The target is a bacterial thioredoxin-dependent peroxiredoxin, an enzyme that uses a reactive cysteine to reduce peroxides. Its sequence is: MPATTLVDGEGKTIELREKIGRPLVVYFYPKDDTFGCTKEACTFRDHYEDFLGAGADVIGVSRDDAESHAKFKAQNRLPFMLLTDPGGKVANAWNVKGPLGLPGRVTFVFDKAGVLRHKFESAIRFGKHVEEALEMVKKLARG

The binder is a helical miniprotein of 71 residues, which starts as: NSPFDPEKAERLKRIIRILIRLIERVKGPGNEKVQELRRMLLEDMDNAESDEELEDPVMFAGETLMMILSQ

Backbone model:
């Protein structure tokens, strides 16, 4: 797991490597409050207890600021962290790219040792991001 | 439980085509990246096996249009 410069809702720099010790789902999405991003986030929300039951946590990442994330979380009752990637620096370093030069949609699953075990890139298949991530964390929970 | 409602499927396909035309209008029909997006959406639409598989490209195309209009 590489070093990060993601920012939480209070402006604090968040280092994802500090979350090593349990499986972690990190999904990048283009923009708060859009059709696909809302469906993707709500699908992660609807399965969040399954992720927790498998010992994993979920984090969403976009270029949106803390105010936008707070509104997006409140409107859709999202129970997981949304972090800001200022200027898309982490997305660029992780090779997350979208069509038309827009931000990308990619889901990463890290195991409890911080090793990348799954990466899924799809601009369109919102639910599949969640389905494959959940399948992977369940696999990791079994051994 | 049929994976398609034929009337809904045709409406969703029509919406996808409209959204593609709007994206082309905003970015210019000669834009190479827009033509790549067009090919992706049309192929996804033609290969869909359920109404949900048609709903996703509608949402993506609408989302894309909204983002390029806000630039």
């Amino acid at each position: 797991m590489p070093a990060t410069t993601l920012v939480d809702g209070e402006g604090k720099t968040i280092e994802l490597r500090e979350k090593i010790g349990r499986p972690l789902v990190v999904y990048f999405y283009p923009k708060d409050d859009t059709f696909g991003c809302t469906k993707e986030a709500c699908t992660f929300r609807d399965h969040y207890e399954d992720f927790l039951g498998a010992g994993a946590d979920v984090i969403g990442v976009s270029r949106d600021d803390a105010e936008s994330h707070a509104k997006f979380k409140a409107q859709n009752r999202l129970p997981f962290m949304l972090l800001t990637d200022p200027g898309g620096k982490v997305a660029n370093a992780w090779n997350v790219k979208g069509p038309l030069g827009l931000p990308g949609r990619v889901t990463f699953v890290f195991d409890k040792a911080g090793v990348l075990r799954h990466k899924f890139e799809s601009a369109i298949r919102f639910g599949k991001h969640v389905e494959e991530a959940l399948e992977m964390v369940k696999k990791l929970a079994r051994g | 439980n049929s994976p398609f409602d034929p009337e809904k499927a045709e409406r969703l396909k029509r919406i996808i085509r409209i959204l593609i035309r709007l994206i082309e209008r905003v970015k210019g029909p000669g834009n190479e990246k827009v033509q790549e997006l067009r090919r992706m959406l049309l192929e996804d639409m033609d290969n869909a096996e359920s109404d949900e598989e048609l709903e996703d490209p509608v949402m993506f195309a609408g989302e894309t249009l909204m983002m390029i209009l806000s630039q």

The site on the target has three parts. A loop carrying Pro30, Lys31 and Thr34 runs into a helix carrying Phe35, Gly36, Cys37 and Lys39. A greasy loop spans Pro99 to Pro103, with Arg105 just beyond it, and a third stretch runs from Ala123 to Phe126. The binder meets these with its second and third helices.

Every structure and every statement about binding here comes from prediction, with nothing measured in the laboratory. Each round alters the best design so far, called the parent sequence, and is compared with it.

The first round makes the substitution Lys33→Glu in the binder's second helix, where the lysine rests against target Leu100. The ranking is essentially unchanged, so the parent sequence stays. Glutamate touches the same leucine, which suggests that the contact depends on the carbon stem both side chains share, whatever the charge at the tip.

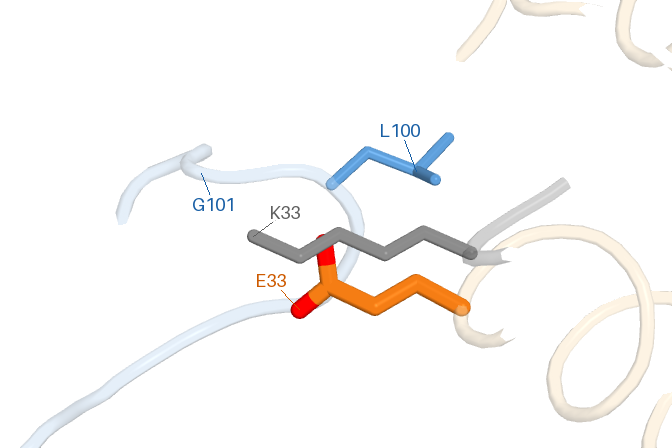
Lys33→Glu beside target Leu100 and Gly101, with the old side chain in gray, the new one in orange and target residues in blue. The close-ups each come from a single predicted structure, whose polar contacts are dashed; a bond that most other predictions lack is treated as absent in the text.

Round two tries Leu37→Phe, one turn along the same helix, where the leucine lies on target Pro99 and Leu100. The variant is predicted to bind better and becomes the parent sequence. Phenylalanine keeps both partners, and binder Met40 now reaches Pro99 too. Aromatic rings stack well against proline, and the broader side chain probably covers this nonpolar loop more fully.

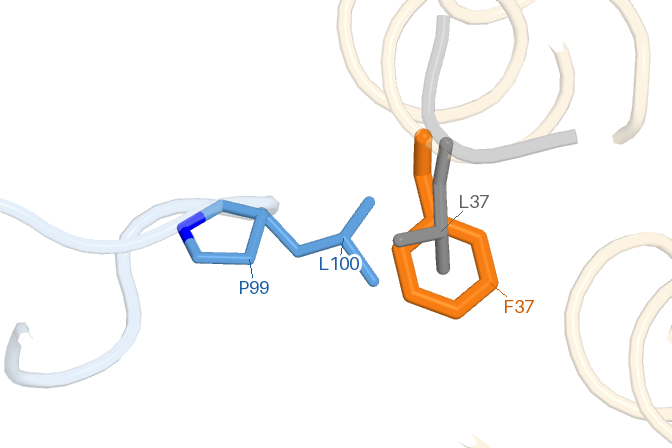
Leu37→Phe with target Pro99 and Leu100.

Round three pairs Phe60→Tyr with Met67→Phe in the third helix. Phe60 sits among target Pro99, Ala123 and Ile124, while Met67 touches target Pro30, Lys31 and Leu102. The predicted effect is negative, and both are discarded. Tyrosine keeps the same neighbors, and Phe67 trades Pro30 for Pro103. Binder Thr64 gains target Leu102, while binder Met66 loses a contact with target Phe35. A hydroxyl in greasy surroundings could be costly, as could a rigid ring replacing flexible methionine, but the pair cannot tell us which.

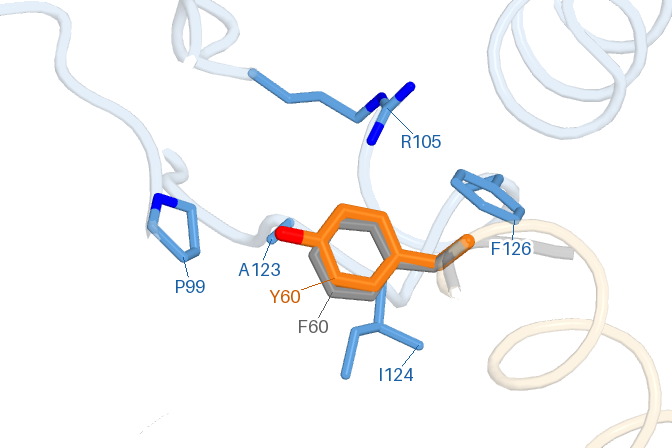
Phe60→Tyr among target Pro99, Arg105, Ala123, Ile124 and Phe126.

Round four combines Asp44→His and Glu63→Asp. In the second helix, Asp44 touches target Ile124 and forms a salt bridge with Arg125. In the third, Glu63 hydrogen-bonds to target Thr34 and the backbone of Gly36 and Cys37, and pairs with Arg105. This design ranks higher, and both substitutions are carried forward.

His44 lies against Ile124 and Arg125, while Asp63 nestles against Thr34 and Phe35 and hydrogen-bonds to the backbone of Phe35 and Gly36. The salt bridges to both arginines disappear, as do the links from binder Glu53 and Asp56 to Arg125, so tallying charge pairs would mislead us here. Backbone NH groups at the start of a helix welcome a carboxylate, and the shorter acid may fit them better, though the histidine could share the credit.

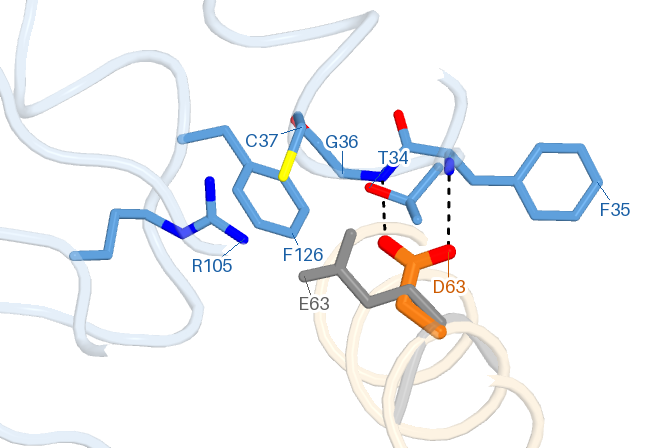
Glu63→Asp with target Thr34, Phe35, Gly36, Cys37 and Arg105.

In round five, Phe60→Leu replaces the ring among target Pro99, Ala123 and Ile124, and Asp63→Gln replaces the acid bonded to the backbone of target Phe35 and Gly36. The pair is computed to be strongly unfavorable and is dropped. Leucine no longer reaches Pro99, and binder Met40 loses it as well. Glutamine hydrogen-bonds to target Thr34, Gly36 and Cys37 much as the original glutamate did, but without a charge. Thinner packing and the missing charge are both plausible causes.

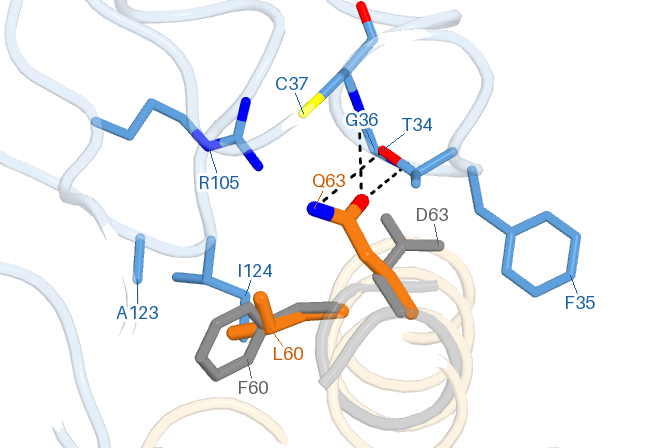
Asp63→Gln and Phe60→Leu near target Thr34 to Cys37, Ala123 and Ile124.

Round six brings Asp56→Arg and Met66→His, both in the third helix. Asp56 forms a salt bridge with target Lys39 and touches Ile124 and Phe126, whereas Met66 now has no lasting partner. The variant is predicted to bind worse, leaving the parent sequence in place. Arginine keeps the nonpolar contacts but loses the salt bridge, and His66 meets target Lys31. Binder Met40 also comes away from Pro99 and Ile124, and binder Met59 from Lys39. Putting a positive charge near the target's lysine is a likely penalty, although it is not tested alone.

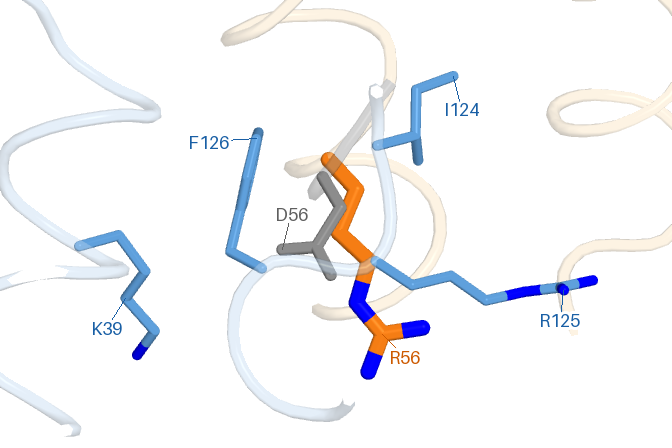
Asp56→Arg with target Lys39, Ile124, Arg125 and Phe126.

Round seven joins Ile23→Lys, at a first-helix residue that only grazes target Leu100, with Phe60→Trp, at the ring among target Pro99, Ala123 and Ile124. The result ranks lower and is set aside. Lys23 makes no lasting contact. Tryptophan adds Leu100 to the old partners, and binder Glu36 engages Pro99 and Leu100, but binder Val34, Phe37 and Ile68 lose their respective contacts with Leu100, Pro99 and Leu102. The bulky ring may displace that loop, or the lysine may disturb the binder's own packing.

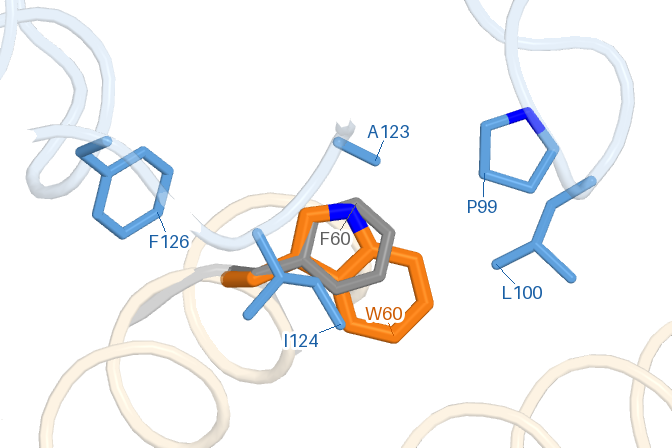
Phe60→Trp among target Pro99, Leu100, Ala123, Ile124 and Phe126.

Round eight tests His44→Met and Asp63→Ser. The histidine rests on target Ile124 and Arg125, and the aspartate bonds to the backbone of target Phe35 and Gly36. The predicted effect is strongly negative, and neither is kept. The variant cannot be placed reliably on the target, so there are no new contacts to interpret. Serine is short and neutral and might fail to replace the carboxylate, but the methionine cannot be ruled out.

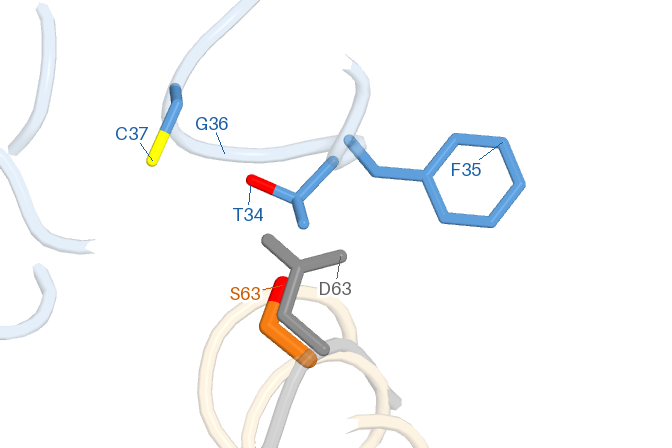
Asp63→Ser, with the variant laid onto the parent's pose, near target Thr34, Phe35, Gly36 and Cys37.

Round nine makes Asp63→Asn alone, at the same acid that engages target Thr34, Phe35 and Gly36. This variant is predicted to bind far worse and is rejected. Asparagine still touches Thr34, but both backbone hydrogen bonds are gone. The comparison is unusually clean, because the two side chains are nearly the same shape and an amide simply replaces the charged carboxylate. The inference is that this spot needs negative charge, which also fits the glutamine and serine variants and the workable starting glutamate.

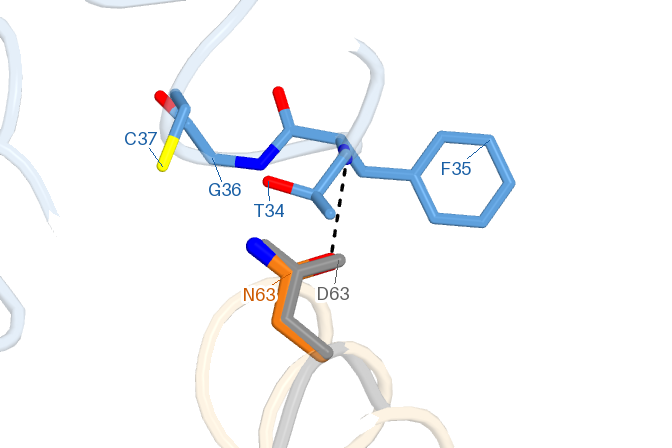
Asp63→Asn with target Thr34, Phe35, Gly36 and Cys37.

Round ten introduces Pro57→Val and Met66→Tyr in the third helix. The proline touches target Ile124, and the methionine makes no consistent contact. Together they are computed to be favorable, and both enter the parent sequence. Tyrosine lies against target Lys31 and Thr34, while valine only brushes Ile124, and binder Met40 and Asp56 lose that residue. The ring may usefully extend the interface, and replacing proline may steady the helix, but their contributions are not separated.

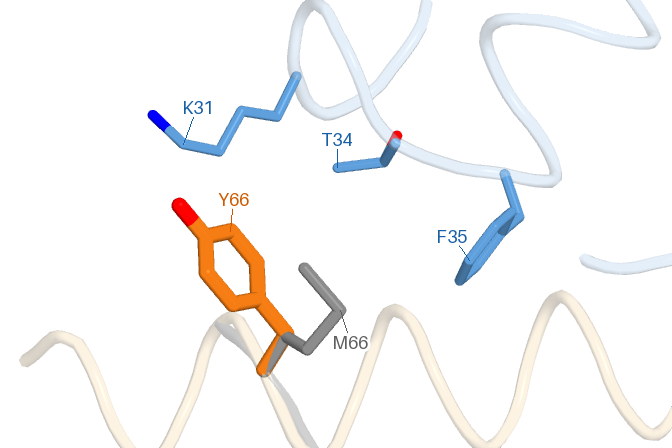
Met66→Tyr with target Lys31, Thr34 and Phe35.

Round eleven couples Ile23→Thr, at the edge of target Leu100, with Met67→Lys, where methionine now spans target Pro30, Lys31, Leu102 and Pro103. The design ranks far lower and goes no further. Threonine has no lasting partner, and lysine reaches only Gly101 and Leu102. Binder Asp56 regains Ile124, but Phe37 loses Pro99, and Tyr66 loses both its partners. A charge probably suits methionine's largely nonpolar niche poorly, though a polar residue at binder position 23 may also contribute.

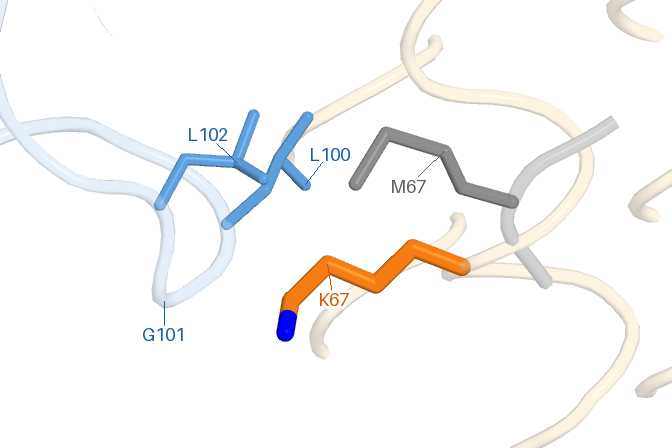
Met67→Lys, with the old binder laid onto the new pose, near target Leu100, Gly101 and Leu102.

Round twelve combines Lys33→Glu with Met40→Leu in the second helix, where the lysine now only skims target Leu100 and the methionine touches target Pro99. The predicted effect is neutral, so the parent sequence stands. Glu33 rests on Leu100, and Leu40 contacts target Ile124 in place of Pro99, apparently an even exchange of nonpolar contacts.

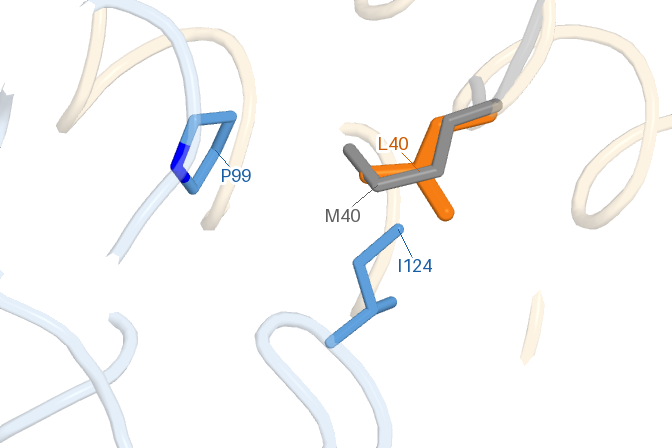
Met40→Leu with target Pro99 and Ile124.

In round thirteen, Lys33→Glu, on the fringe of target Leu100, accompanies Ser70→Glu, at a residue near the binder's end with no regular partner. The variant ranks level with the parent sequence and is not adopted. Glu33 remains marginal, while Glu70 forms a salt bridge with target Lys31. Exposed charge pairs often yield little, since water already solvates both partners well.

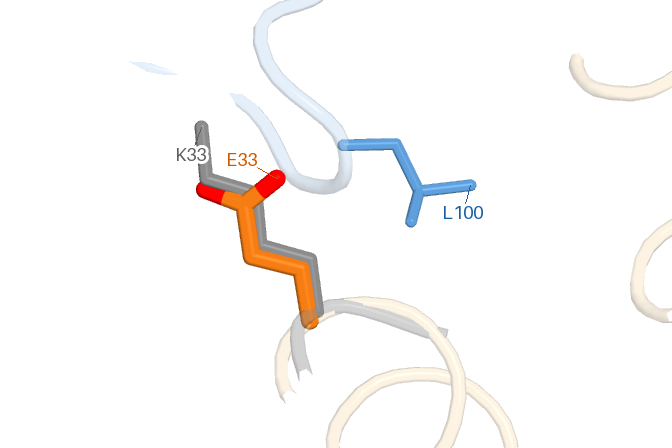
Lys33→Glu beside target Leu100.

Round fourteen makes Ile15→Met, at a first-helix position without target contacts, and Met59→Leu, where the third helix meets target Phe35, Lys39 and Phe126. Predicted binding is about the same, and neither is retained. Met15 stays out of the interface. Leu59 keeps both phenylalanines but loses Lys39, and binder Glu53 gains a salt bridge to target Arg125.

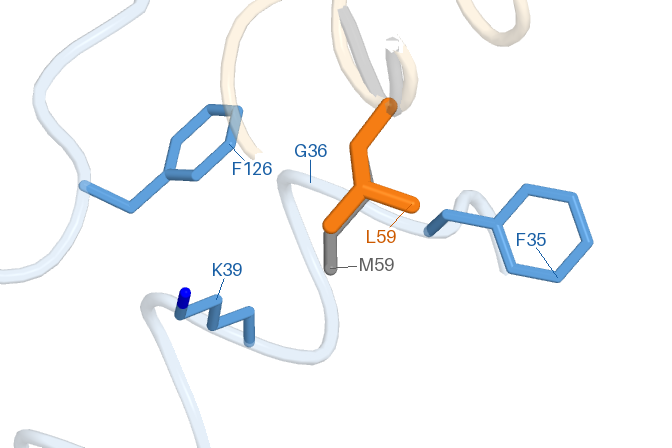
Met59→Leu among target Phe35, Gly36, Lys39 and Phe126.

Round fifteen applies Met59→Leu by itself, again replacing the contact with target Phe35, Lys39 and Phe126. The ranking hardly moves, and methionine stays. Leucine once more touches just the two rings, suggesting that covering them matters more than reaching the lysine.

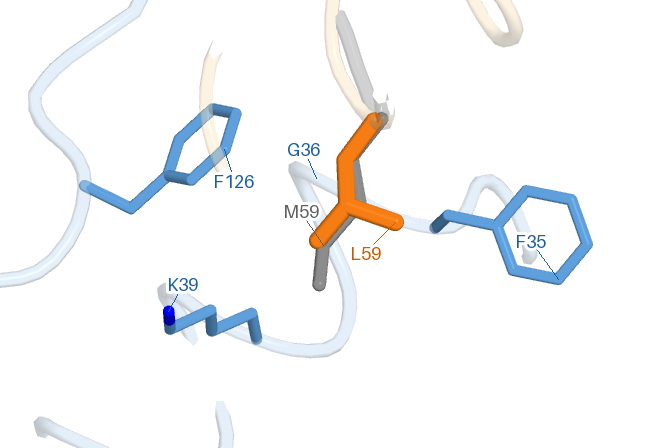
Met59→Leu on its own, with target Phe35, Gly36, Lys39 and Phe126.

Round sixteen tries Leu41→Tyr, at a second-helix residue that only glances off target Ile124. The substitution is computed to be highly unfavorable and is discarded. Tyrosine makes no lasting target contact, and the contacts do not explain so large a drop. One possibility is that the ring crowds the binder's own core.

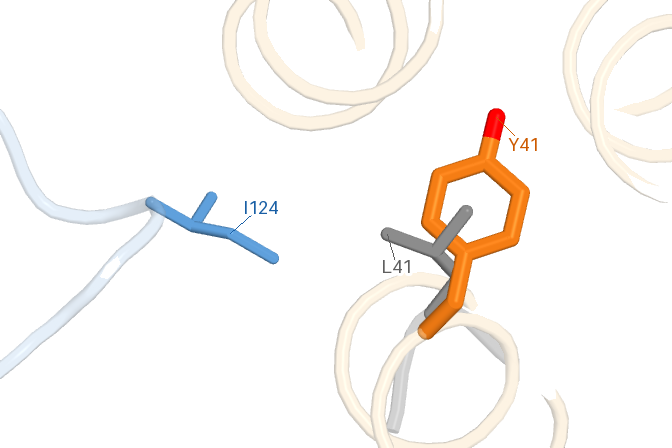
Leu41→Tyr near target Ile124.

Round seventeen makes Ser70→Glu alone, at the third-helix serine that lacks a stable partner. The predicted effect is negligible, and serine is kept. The salt bridge to target Lys31 appears again, supporting the view that this peripheral pair adds little.

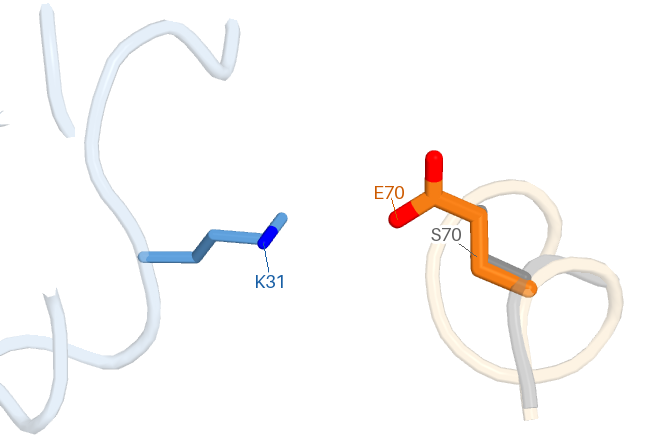
Ser70→Glu with target Lys31.

The best design is therefore the one from round ten, carrying Leu37→Phe, Asp44→His, Pro57→Val, Glu63→Asp and Met66→Tyr. It ranks far higher than the start, and its interface is predicted with confidence. Its sequence is: NSPFDPEKAERLKRIIRILIRLIERVKGPGNEKVQEFRRMLLEHMDNAESDEELEDVVMFAGDTLYMILSQ

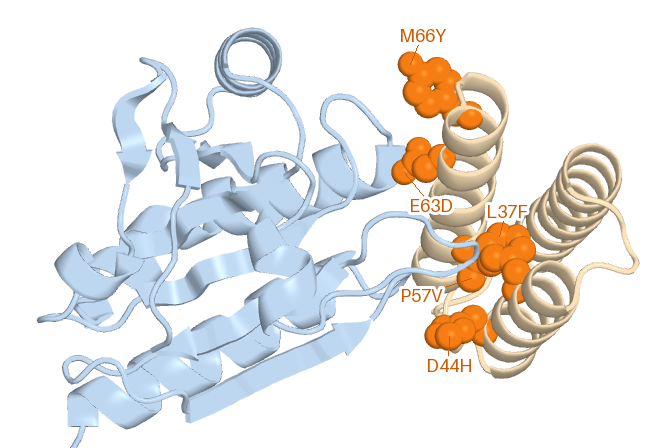
The whole final complex, with the target in pale blue, the binder in pale orange and the side chains that differ from the start as orange spheres.

Above all, the predictions favor a carboxylate at binder position 63, with aspartate meeting the backbone of target Phe35 and Gly36. Around it they favor nonpolar cover: phenylalanine at 37 on target Pro99 and Leu100, phenylalanine at 60 among Pro99, Ala123 and Ile124, methionine or leucine at 59 against Phe35 and Phe126, and methionine at 67 between the Pro30 and Leu102 loops. An acid at 56 complements target Lys39. Histidine at 44, valine at 57 and tyrosine at 66 belong to favored pairs, although none is tested alone.

The clearest things to avoid are a neutral residue at binder position 63 and tyrosine at 41. On the weaker evidence of paired substitutions, the predictions also discourage positive charge at 56 or 67, a phenylalanine at 67, polar residues at 23, and replacing Phe60. The alternatives tried at 33, 40 and 70 make little predicted difference, even when they add a salt bridge at the rim.